Side-chain replacements in a nanobody against a DUF4258 protein

The starting design is a nanobody modelled against a DUF4258 domain-containing protein from Spirosomataceae, which it meets with all three CDR loops and part of its framework.

Target sequence: MANRSHFKFSTHALEQMFIREISAEEIMEVIYDPDAIYKEENEHLIYQKVLTRNGADFLYRVFVNPDKIPNLIKTAYRTSKINKYL

Starting nanobody: QVQLQESGGGLVQAGGSLRLSCAASEHTSNILFMGWFRQAPGKEREFVAAINWLDGTTYYADSVKGRFTISRDNAKRTQYLQMSSLKPEDTAVYYCAALVLSGSGSGYGASTYWGQGTQVTVSS

Folding the sequences together gives this model.
């Protein structure tokens, strides 16, 4: 509850959730308990975590603008190309 | 298997109003979000609005804020889009979408279901 009140979805993130079939719960698990957090040149953040979906592992990447209050979830995706981002 | 039935599209003059409805099939459970996308000829499908099914939080594309209102009736598994102050650029096929918890295994996966679309045409 408290951790979710610190984040807001952008409309683009909502669009990607429908298109890519990503739940808010998956996004919050990545944000709440990430495997890693990377910082982009513009100081925006990428939270990432390997999650299992239907018996296969995927790396979920969640892009956050921390300059907004609450922090803004900009977009999210998952990829089977896990080693590309390790 | 979720089925979505849209209704309420049609032809309306600029400045007018329409109300779209979309019902999910009777045995649908675990809806996470419902929403509307639209697609005009020659353009990419774009997000219009969504509603969190559990807590009712609404989301709108900037192009429709203040003119469109999304709502839900959980008991009927139905969402509504009240469109007001319609403009010719709102002309599109409007698609109902439902993001539904997928039921296999460890728990937080989702599947998206799409309706067949309903045409909205706004004449000047």
């Amino acid at each position: 509850m408290a951790n979710r009140s610190h984040f807001k979805f952008s409309t683009h993130a909502l669009e990607q959730m429908f298109i890519r079939e990503i739940s808010a719960e998956e996004i919050m698990e990545v944000i709440y308990d990430p495997d890693a957090i990377y910082k982009e040149e513009n100081e925006h953040l990428i939270y990432q975590k390997v999650l299992t979906r239907n018996g296969a592992d995927f790396l979920y990447r969640v892009f956050v603008n921390p300059d907004k209050i609450p922090n803004l979830i900009k977009t999210a995706y998952r990829t089977s190309k896990i080693n590309k981002y390790l | 298997q979720v089925q979505l039935q849209e209704s309420g599209g049609g032809l309306v003059q600029a400045g007018g109003s329409l109300r779209l409805s979309c019902a999910a099939s009777e045995h649908t459970s675990n809806i996470l979000f419902m929403g509307w996308f639209r697609q005009a000829p020659g353009k990419e499908r774009e997000f219009v609005a969504a509603i969190n099914w559990l807590d009712g939080t609404t989301y709108y594309a900037d192009s429709v804020k203040g003119r469109f209102t999304i709502s839900r009736d959980n008991a009927k598994r139905t969402q509504y889009l009240q469109m007001s102050s319609l403009k010719p650029e709102d002309t599109a096929v409007y698609y109902c979408a439902a993001l539904v918890l997928s039921g296999s295994g460890s728990g937080y996966g989702a599947s998206t279901y799409w309706g067949q679309g309903t045409q909205v045409t706004v004449s000047s």

Residues are numbered sequentially along each chain, without an antibody scheme, and belong to the nanobody unless marked as the target's. Phe33, Phe37, Ala50, Ala97, Leu99 and Thr112 surround Phe18 on a target helix. Phe47 and Tyr59 lie against target Leu14 and nearby residues, while Tyr108 and Ala110 reach target Ser23.

All structures and binding changes here come from computational prediction, with nothing measured. Each variant is made from, and compared with, the best design so far, called the parent sequence.

1. What does T112I in CDR3 do? It is predicted to weaken binding. Thr112 hydrogen-bonds to the backbone of target Phe18 and, through its own backbone, to target Glu21. Isoleucine, which has no hydroxyl, keeps only the packing against target Phe18, and the nanobody docks differently. Threonine's combination of size and polarity may suit this spot.

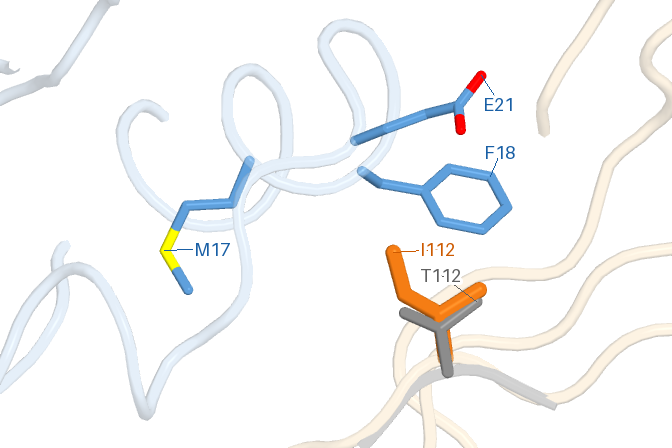
T112I, with the old binder laid onto the new pose, showing the old side chain in gray, the new one in orange and target Met17, Phe18 and Glu21 in blue. Only one of the repeated predictions is pictured each time, with dashes for its possible hydrogen bonds; a bond that most other predictions lack is treated as absent in the text.

2. How does Y108R, also in CDR3, fare? It ranks higher and enters the parent sequence. Tyr108 rests on target Glu25 and makes a backbone hydrogen bond to target Ser23, whereas arginine only brushes target Glu26. These contacts do not explain the gain, though a positive charge plausibly suits this acidic helix.

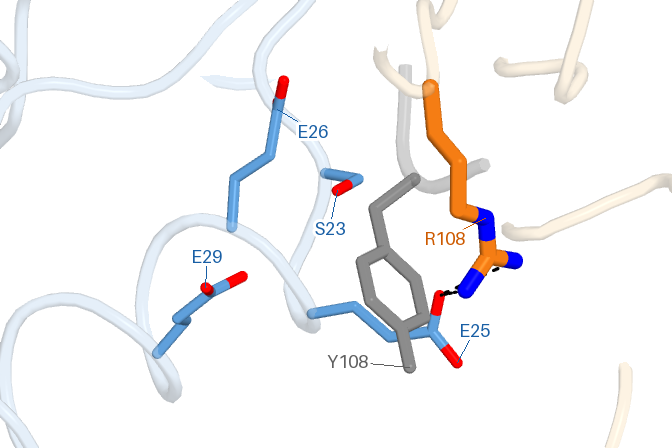
Y108R beside target Ser23, Glu25, Glu26 and Glu29.

3. What follows from F33L/L99K? The pair is expected to hurt badly, and no reliable pose emerges. Phe33 in CDR1 covers target Leu14, Met17, Phe18 and Ala24, and Leu99 in CDR3 meets target Phe18 and Glu21. Either shrinking the ring or bringing a charge into this largely nonpolar patch could be responsible.

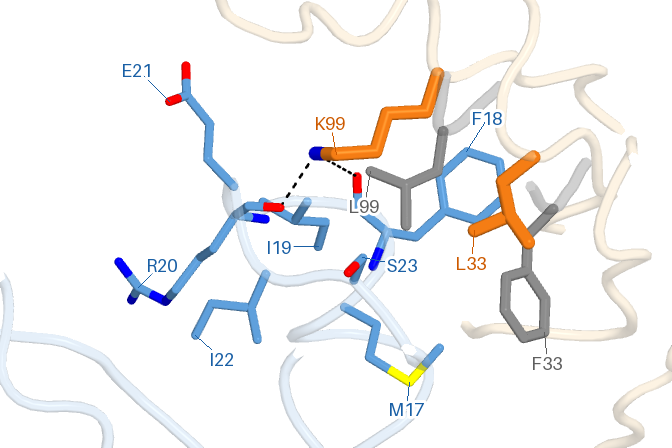
F33L/L99K with the target stretch from Met17 to Ser23.

4. Does G35L/L99M help or hurt? It is predicted to destabilize the complex greatly, leaving the nanobody's placement uncertain. Gly35 in CDR1 lies just within reach of target Phe18, so leucine may crowd that ring. Methionine keeps position 99 nonpolar but changes its shape, and the two effects cannot be separated.

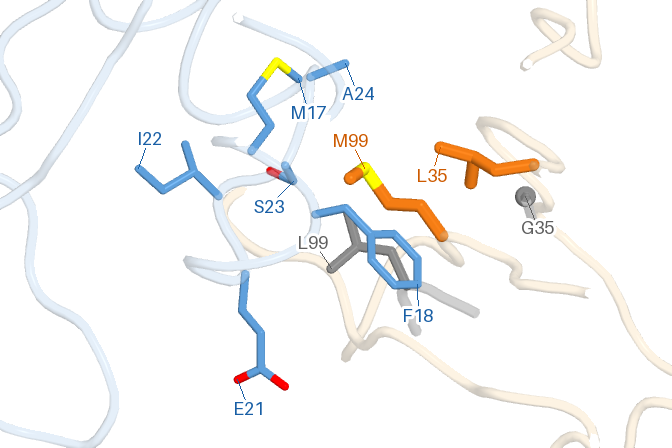
G35L/L99M near target Met17, Phe18, Glu21 and Ile22.

5. Where does F33M/L99R rank? Far lower, with no dependable model of the complex. Both original side chains lie against target Phe18. A flexible methionine may be a poor substitute for an aromatic face, and arginine's charge is costly to bury, but neither replacement is isolated here.

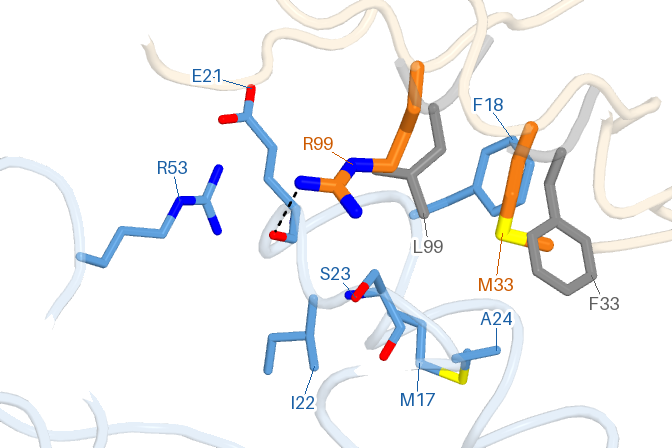
F33M/L99R near target Met17, Phe18, Glu21 and Ala24.

6. What about G35Q by itself? The variant is a much poorer predicted binder and cannot be placed with confidence. A replacement at position 35 is therefore enough to upset the model. Glycine probably leaves room for target Phe18 that a glutamine side chain would take up.

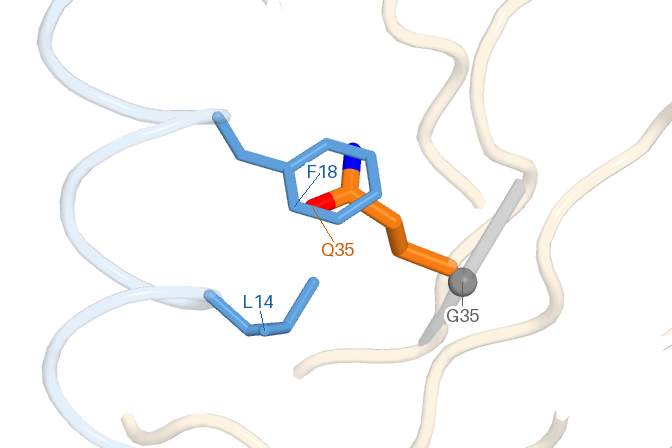
G35Q, laid onto the earlier design's pose, with target Leu14 and Phe18.

7. How does L99I/T112N compare with the parent sequence? It ranks far lower and yields no trustworthy pose. Both replacements look conservative, since isoleucine moves leucine's branch point and asparagine remains polar. Yet both positions touch target Phe18, where exact shape may matter as much as chemical class.

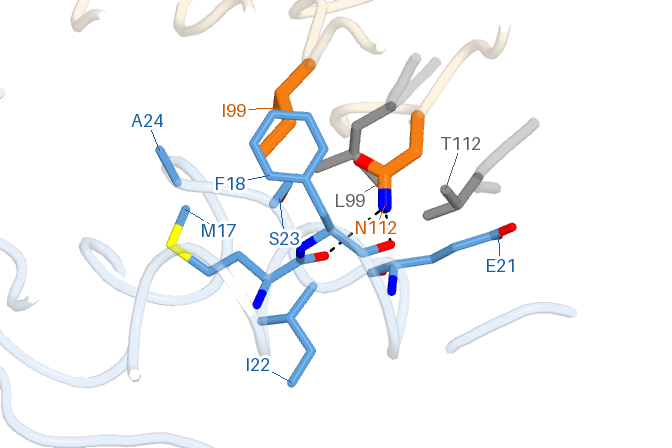
L99I/T112N alongside target Met17, Phe18, Glu21 and Ser23.

8. And T112N alone? It is predicted to weaken binding sharply, so it could account for the previous result without L99I. Asparagine retains the hydrogen bonds to target Phe18 and Glu21. Elsewhere, Leu99 loses target Glu21 and Ala110 gains packing on target Ser23. These modest changes do not explain so large a drop, but they suggest that the hydrogen bonds alone are insufficient.

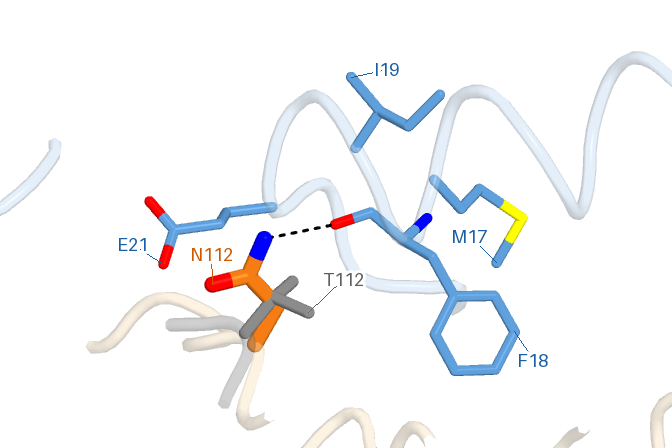
T112N with target Met17, Phe18, Ile19 and Glu21.

9. What is the effect of G107L in CDR3? It is predicted to strengthen binding and is carried forward with Y108R. Glycine only skims target Thr52 and Asn54, while leucine lies against target Glu25, Glu26, Glu29 and Leu51. The gain probably comes from covering that leucine and the nonpolar stems of the glutamates. Leu32 also gains contact with target Ser23, as does the Arg108 backbone, and Leu101 reaches target Glu25, although Phe33 loses target Met17 and Leu99 loses target Glu21.

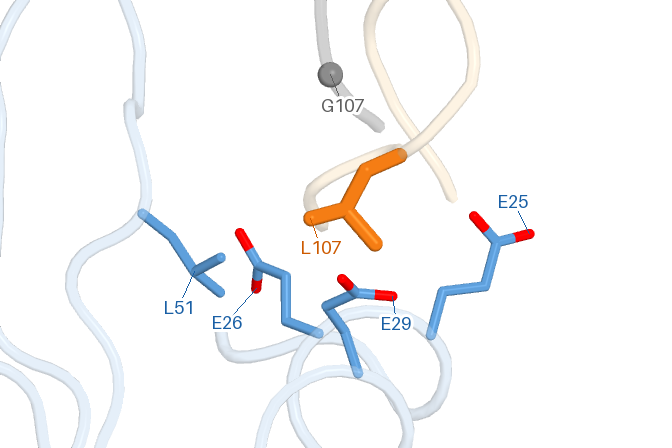
G107L, with the old binder laid onto the new pose, among target Glu25, Glu26, Glu29 and Leu51.

10. What happens with Y59R/A98L? The variant ranks lower. Tyr59 in CDR2 covers target Phe9 and Leu14. In a different pose, arginine instead meets target Ile19 and forms a salt bridge with target Glu15. Position 98 in CDR3 only grazes target Phe18 either way. The salt bridge may not repay the lost aromatic packing, though A98L could share the blame.

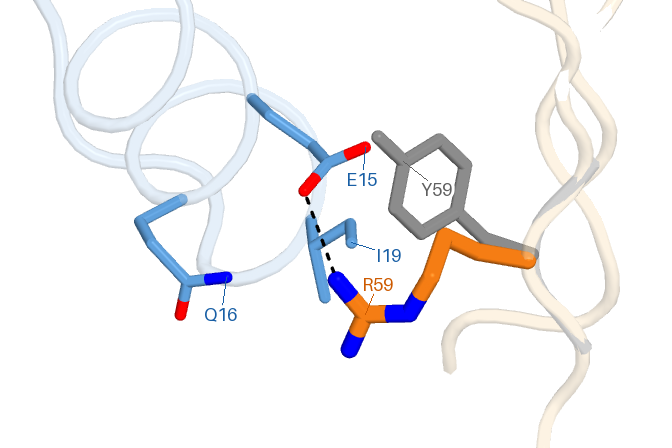
Y59R, with the old binder laid onto the new pose, by target Glu15, Gln16 and Ile19.

11. How does T112M turn out? It is expected to hurt a great deal. Methionine still touches target Phe18, but the hydrogen bonds to that residue and to target Glu21 disappear as the nanobody adopts another pose. Isoleucine, asparagine and methionine all rank below threonine, suggesting a need for its particular compact, hydroxyl-bearing shape.

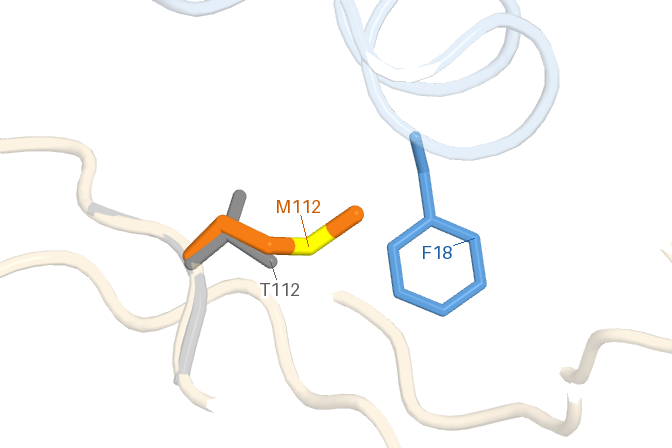
T112M and target Phe18, with the old binder laid onto the new pose.

12. What does G35M do to the complex? It is predicted to destabilize it severely, and no convincing pose is found. Nonpolar methionine fares like polar glutamine, and like the pair containing leucine. Bulk beside target Phe18 is the likely common problem.

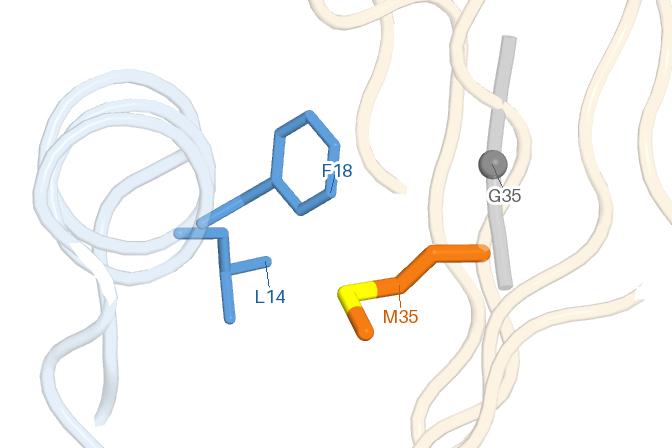
G35M next to target Leu14 and Phe18.

13. Is L32I/R108N a better or poorer predicted binder? A poorer one. In the current parent sequence, Arg108 forms a salt bridge with target Glu25 and backbone hydrogen bonds to target Ser23 and Glu25. Asparagine has only a glancing contact with target Glu26. In CDR1, Ile32 largely gives up target Ser23, while Leu101 and Leu107 lose target Glu25 and Glu26, respectively. Removing the positive charge may loosen CDR3, but L32I could contribute too.

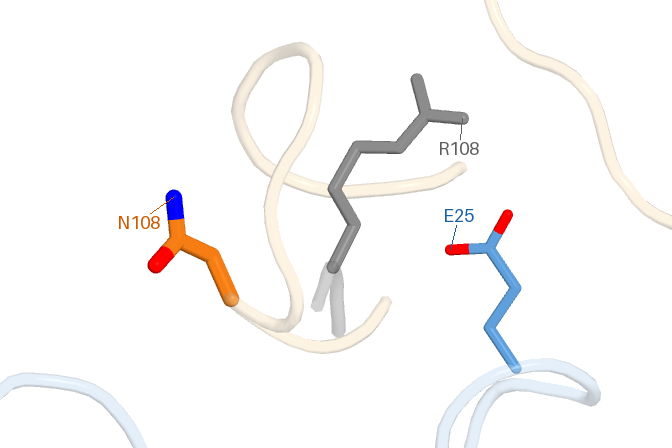
R108N beside target Glu25.

14. Where does L99W/R108Y land? It ranks much lower. Tryptophan adds target Leu14 to leucine's contacts with target Met17 and Phe18, and tyrosine trades arginine's salt bridge and hydrogen bonds for packing on target Ala24 and Met28. The pose shifts, pairing Arg45 with target Glu21 but taking Phe37 and Phe47 off target Glu15. An oversized ring, the lost charge or both may be the cause.

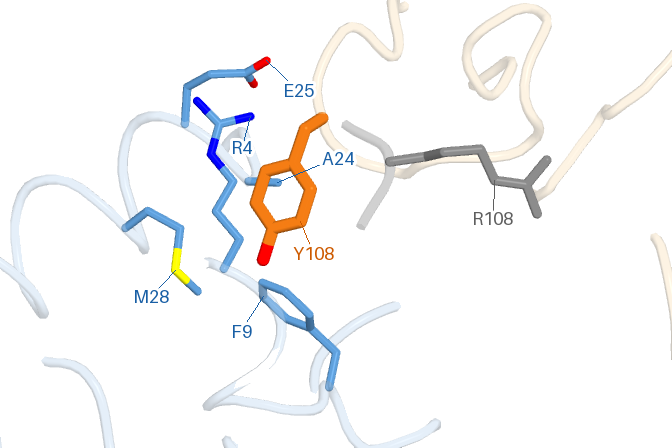
R108Y, with the old binder laid onto the new pose, near target Ala24, Glu25 and Met28.

15. What comes of F33I? It is predicted to weaken binding. Phenylalanine spans target Leu14 and Phe18, whereas isoleucine reaches only the latter. As the nanobody shifts, Leu99 moves from target Met17 toward target Glu21 and Ser23, and Leu32 and Phe37 each lose some packing. The broad ring seems to fill this site better than a smaller aliphatic group.

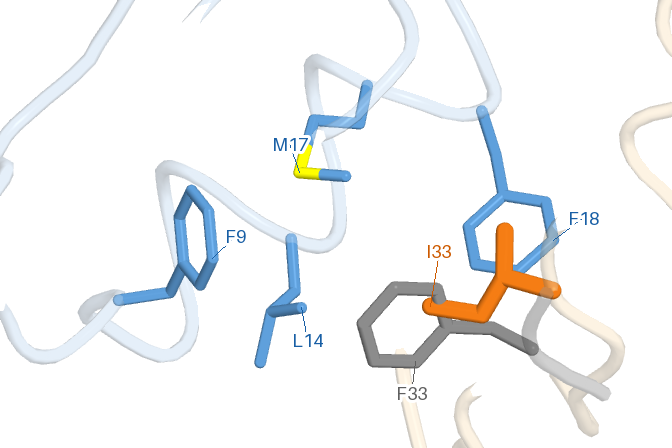
F33I with target Phe9, Leu14, Met17 and Phe18.

16. Does A50I in CDR2 help or hurt? It is expected to hurt. Both side chains touch target Leu14 and Phe18, so the extra bulk finds no new partner. Meanwhile Phe37 loses target Ile19 and Tyr59 loses target Phe9, as though isoleucine were propping the surfaces apart.

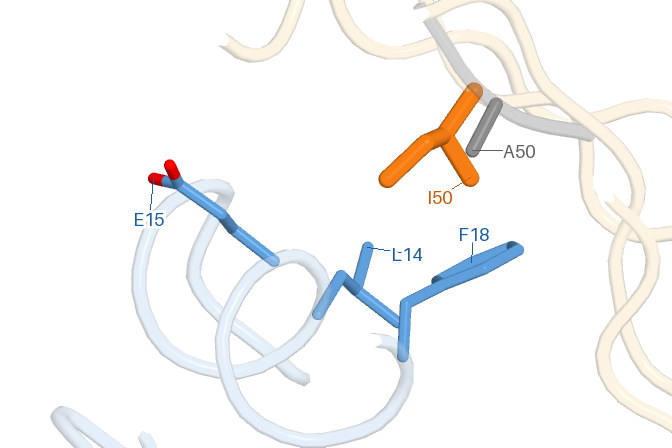
A50I facing target Leu14, Glu15 and Phe18.

17. How does L99K fare on its own? It ranks far lower, with no reliable docking arrangement. Leucine sits against target Met17 and Phe18, nonpolar side chains that would do little to offset a buried charge. Because the paired variants with nonpolar replacements here also rank far lower, leucine's shape may matter as well, though they do not isolate it.

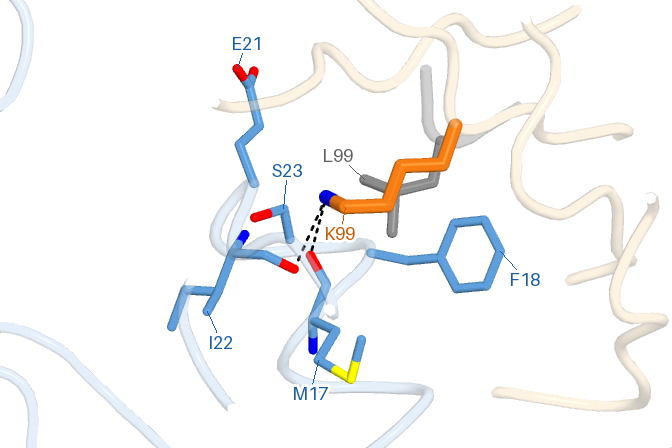
L99K near target Met17, Phe18, Glu21 and Ile22.

18. What results from L32E/Y59F? The pair is predicted to stabilize the complex and joins the parent sequence. Glu32 keeps leucine's contact with target Ser23, adds packing on target Ala24 and hydrogen-bonds to the backbone of target Ala24 and Glu25. Carboxylates suit the exposed backbone amides at the start of a helix, which may outweigh repulsion from target Glu25. Phe59 covers target Phe9 and Leu14 as tyrosine does, and Phe33 regains target Met17. The contacts point toward Glu32, but neither replacement is tested alone.

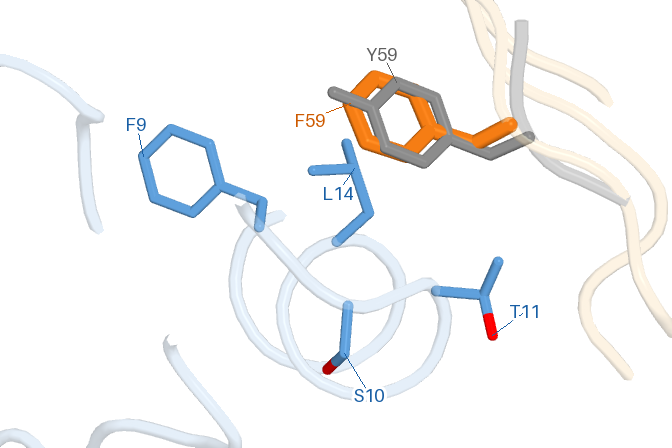
Y59F with target Phe9, Ser10, Thr11 and Leu14.

19. How does G109S in CDR3 compare? It ranks about the same, so the parent sequence keeps glycine. Both residues lightly touch target Ser23 and Glu26, and serine adds only a faint contact with target Arg53. There appears to be room for a small side chain but little for it to grip.

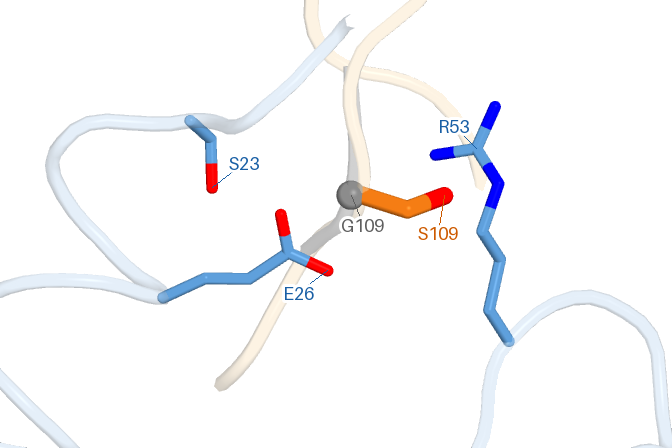
G109S beside target Ser23, Glu26 and Arg53.

The best design overall carries L32E/Y59F/G107L/Y108R. It is a far better predicted binder than the starting design, and its interface is modelled with confidence.

Final nanobody: QVQLQESGGGLVQAGGSLRLSCAASEHTSNIEFMGWFRQAPGKEREFVAAINWLDGTTFYADSVKGRFTISRDNAKRTQYLQMSSLKPEDTAVYYCAALVLSGSGSLRGASTYWGQGTQVTVSS

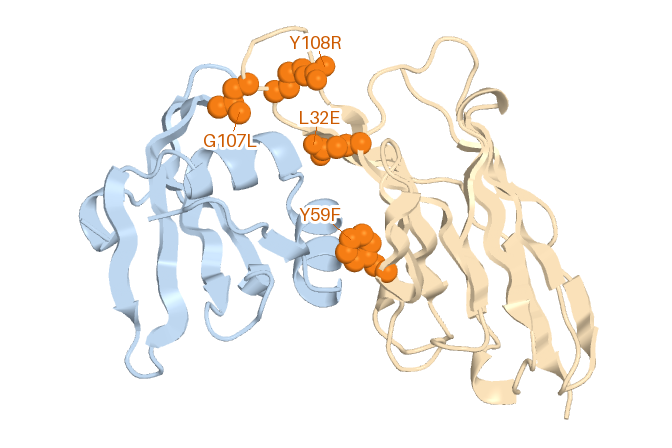
The whole final complex, with the target pale blue, the nanobody pale orange and the side chains that differ from the start as orange spheres.

Against this target, the predictions favor a closely fitted nonpolar pocket around target Phe18 and its neighbors, target Leu14 and Met17. Phe33, Phe37 and Leu99 supply the walls, while small Gly35, Ala50 and Ala97 appear to leave the necessary room. Threonine is preferred at position 112, and aromatic rings at 47 and 59 extend the covered surface.

Along the target's acidic helix, the predictions favor leucine at 107 for packing and arginine at 108 near target Glu25. Glutamate at 32, favored together with Phe59, can bond to the backbone where that helix begins. They argue against bulk at 35 or 50, a smaller aliphatic residue at 33, a positive charge at 99, and replacing Thr112, even with a residue that keeps its hydrogen bonds.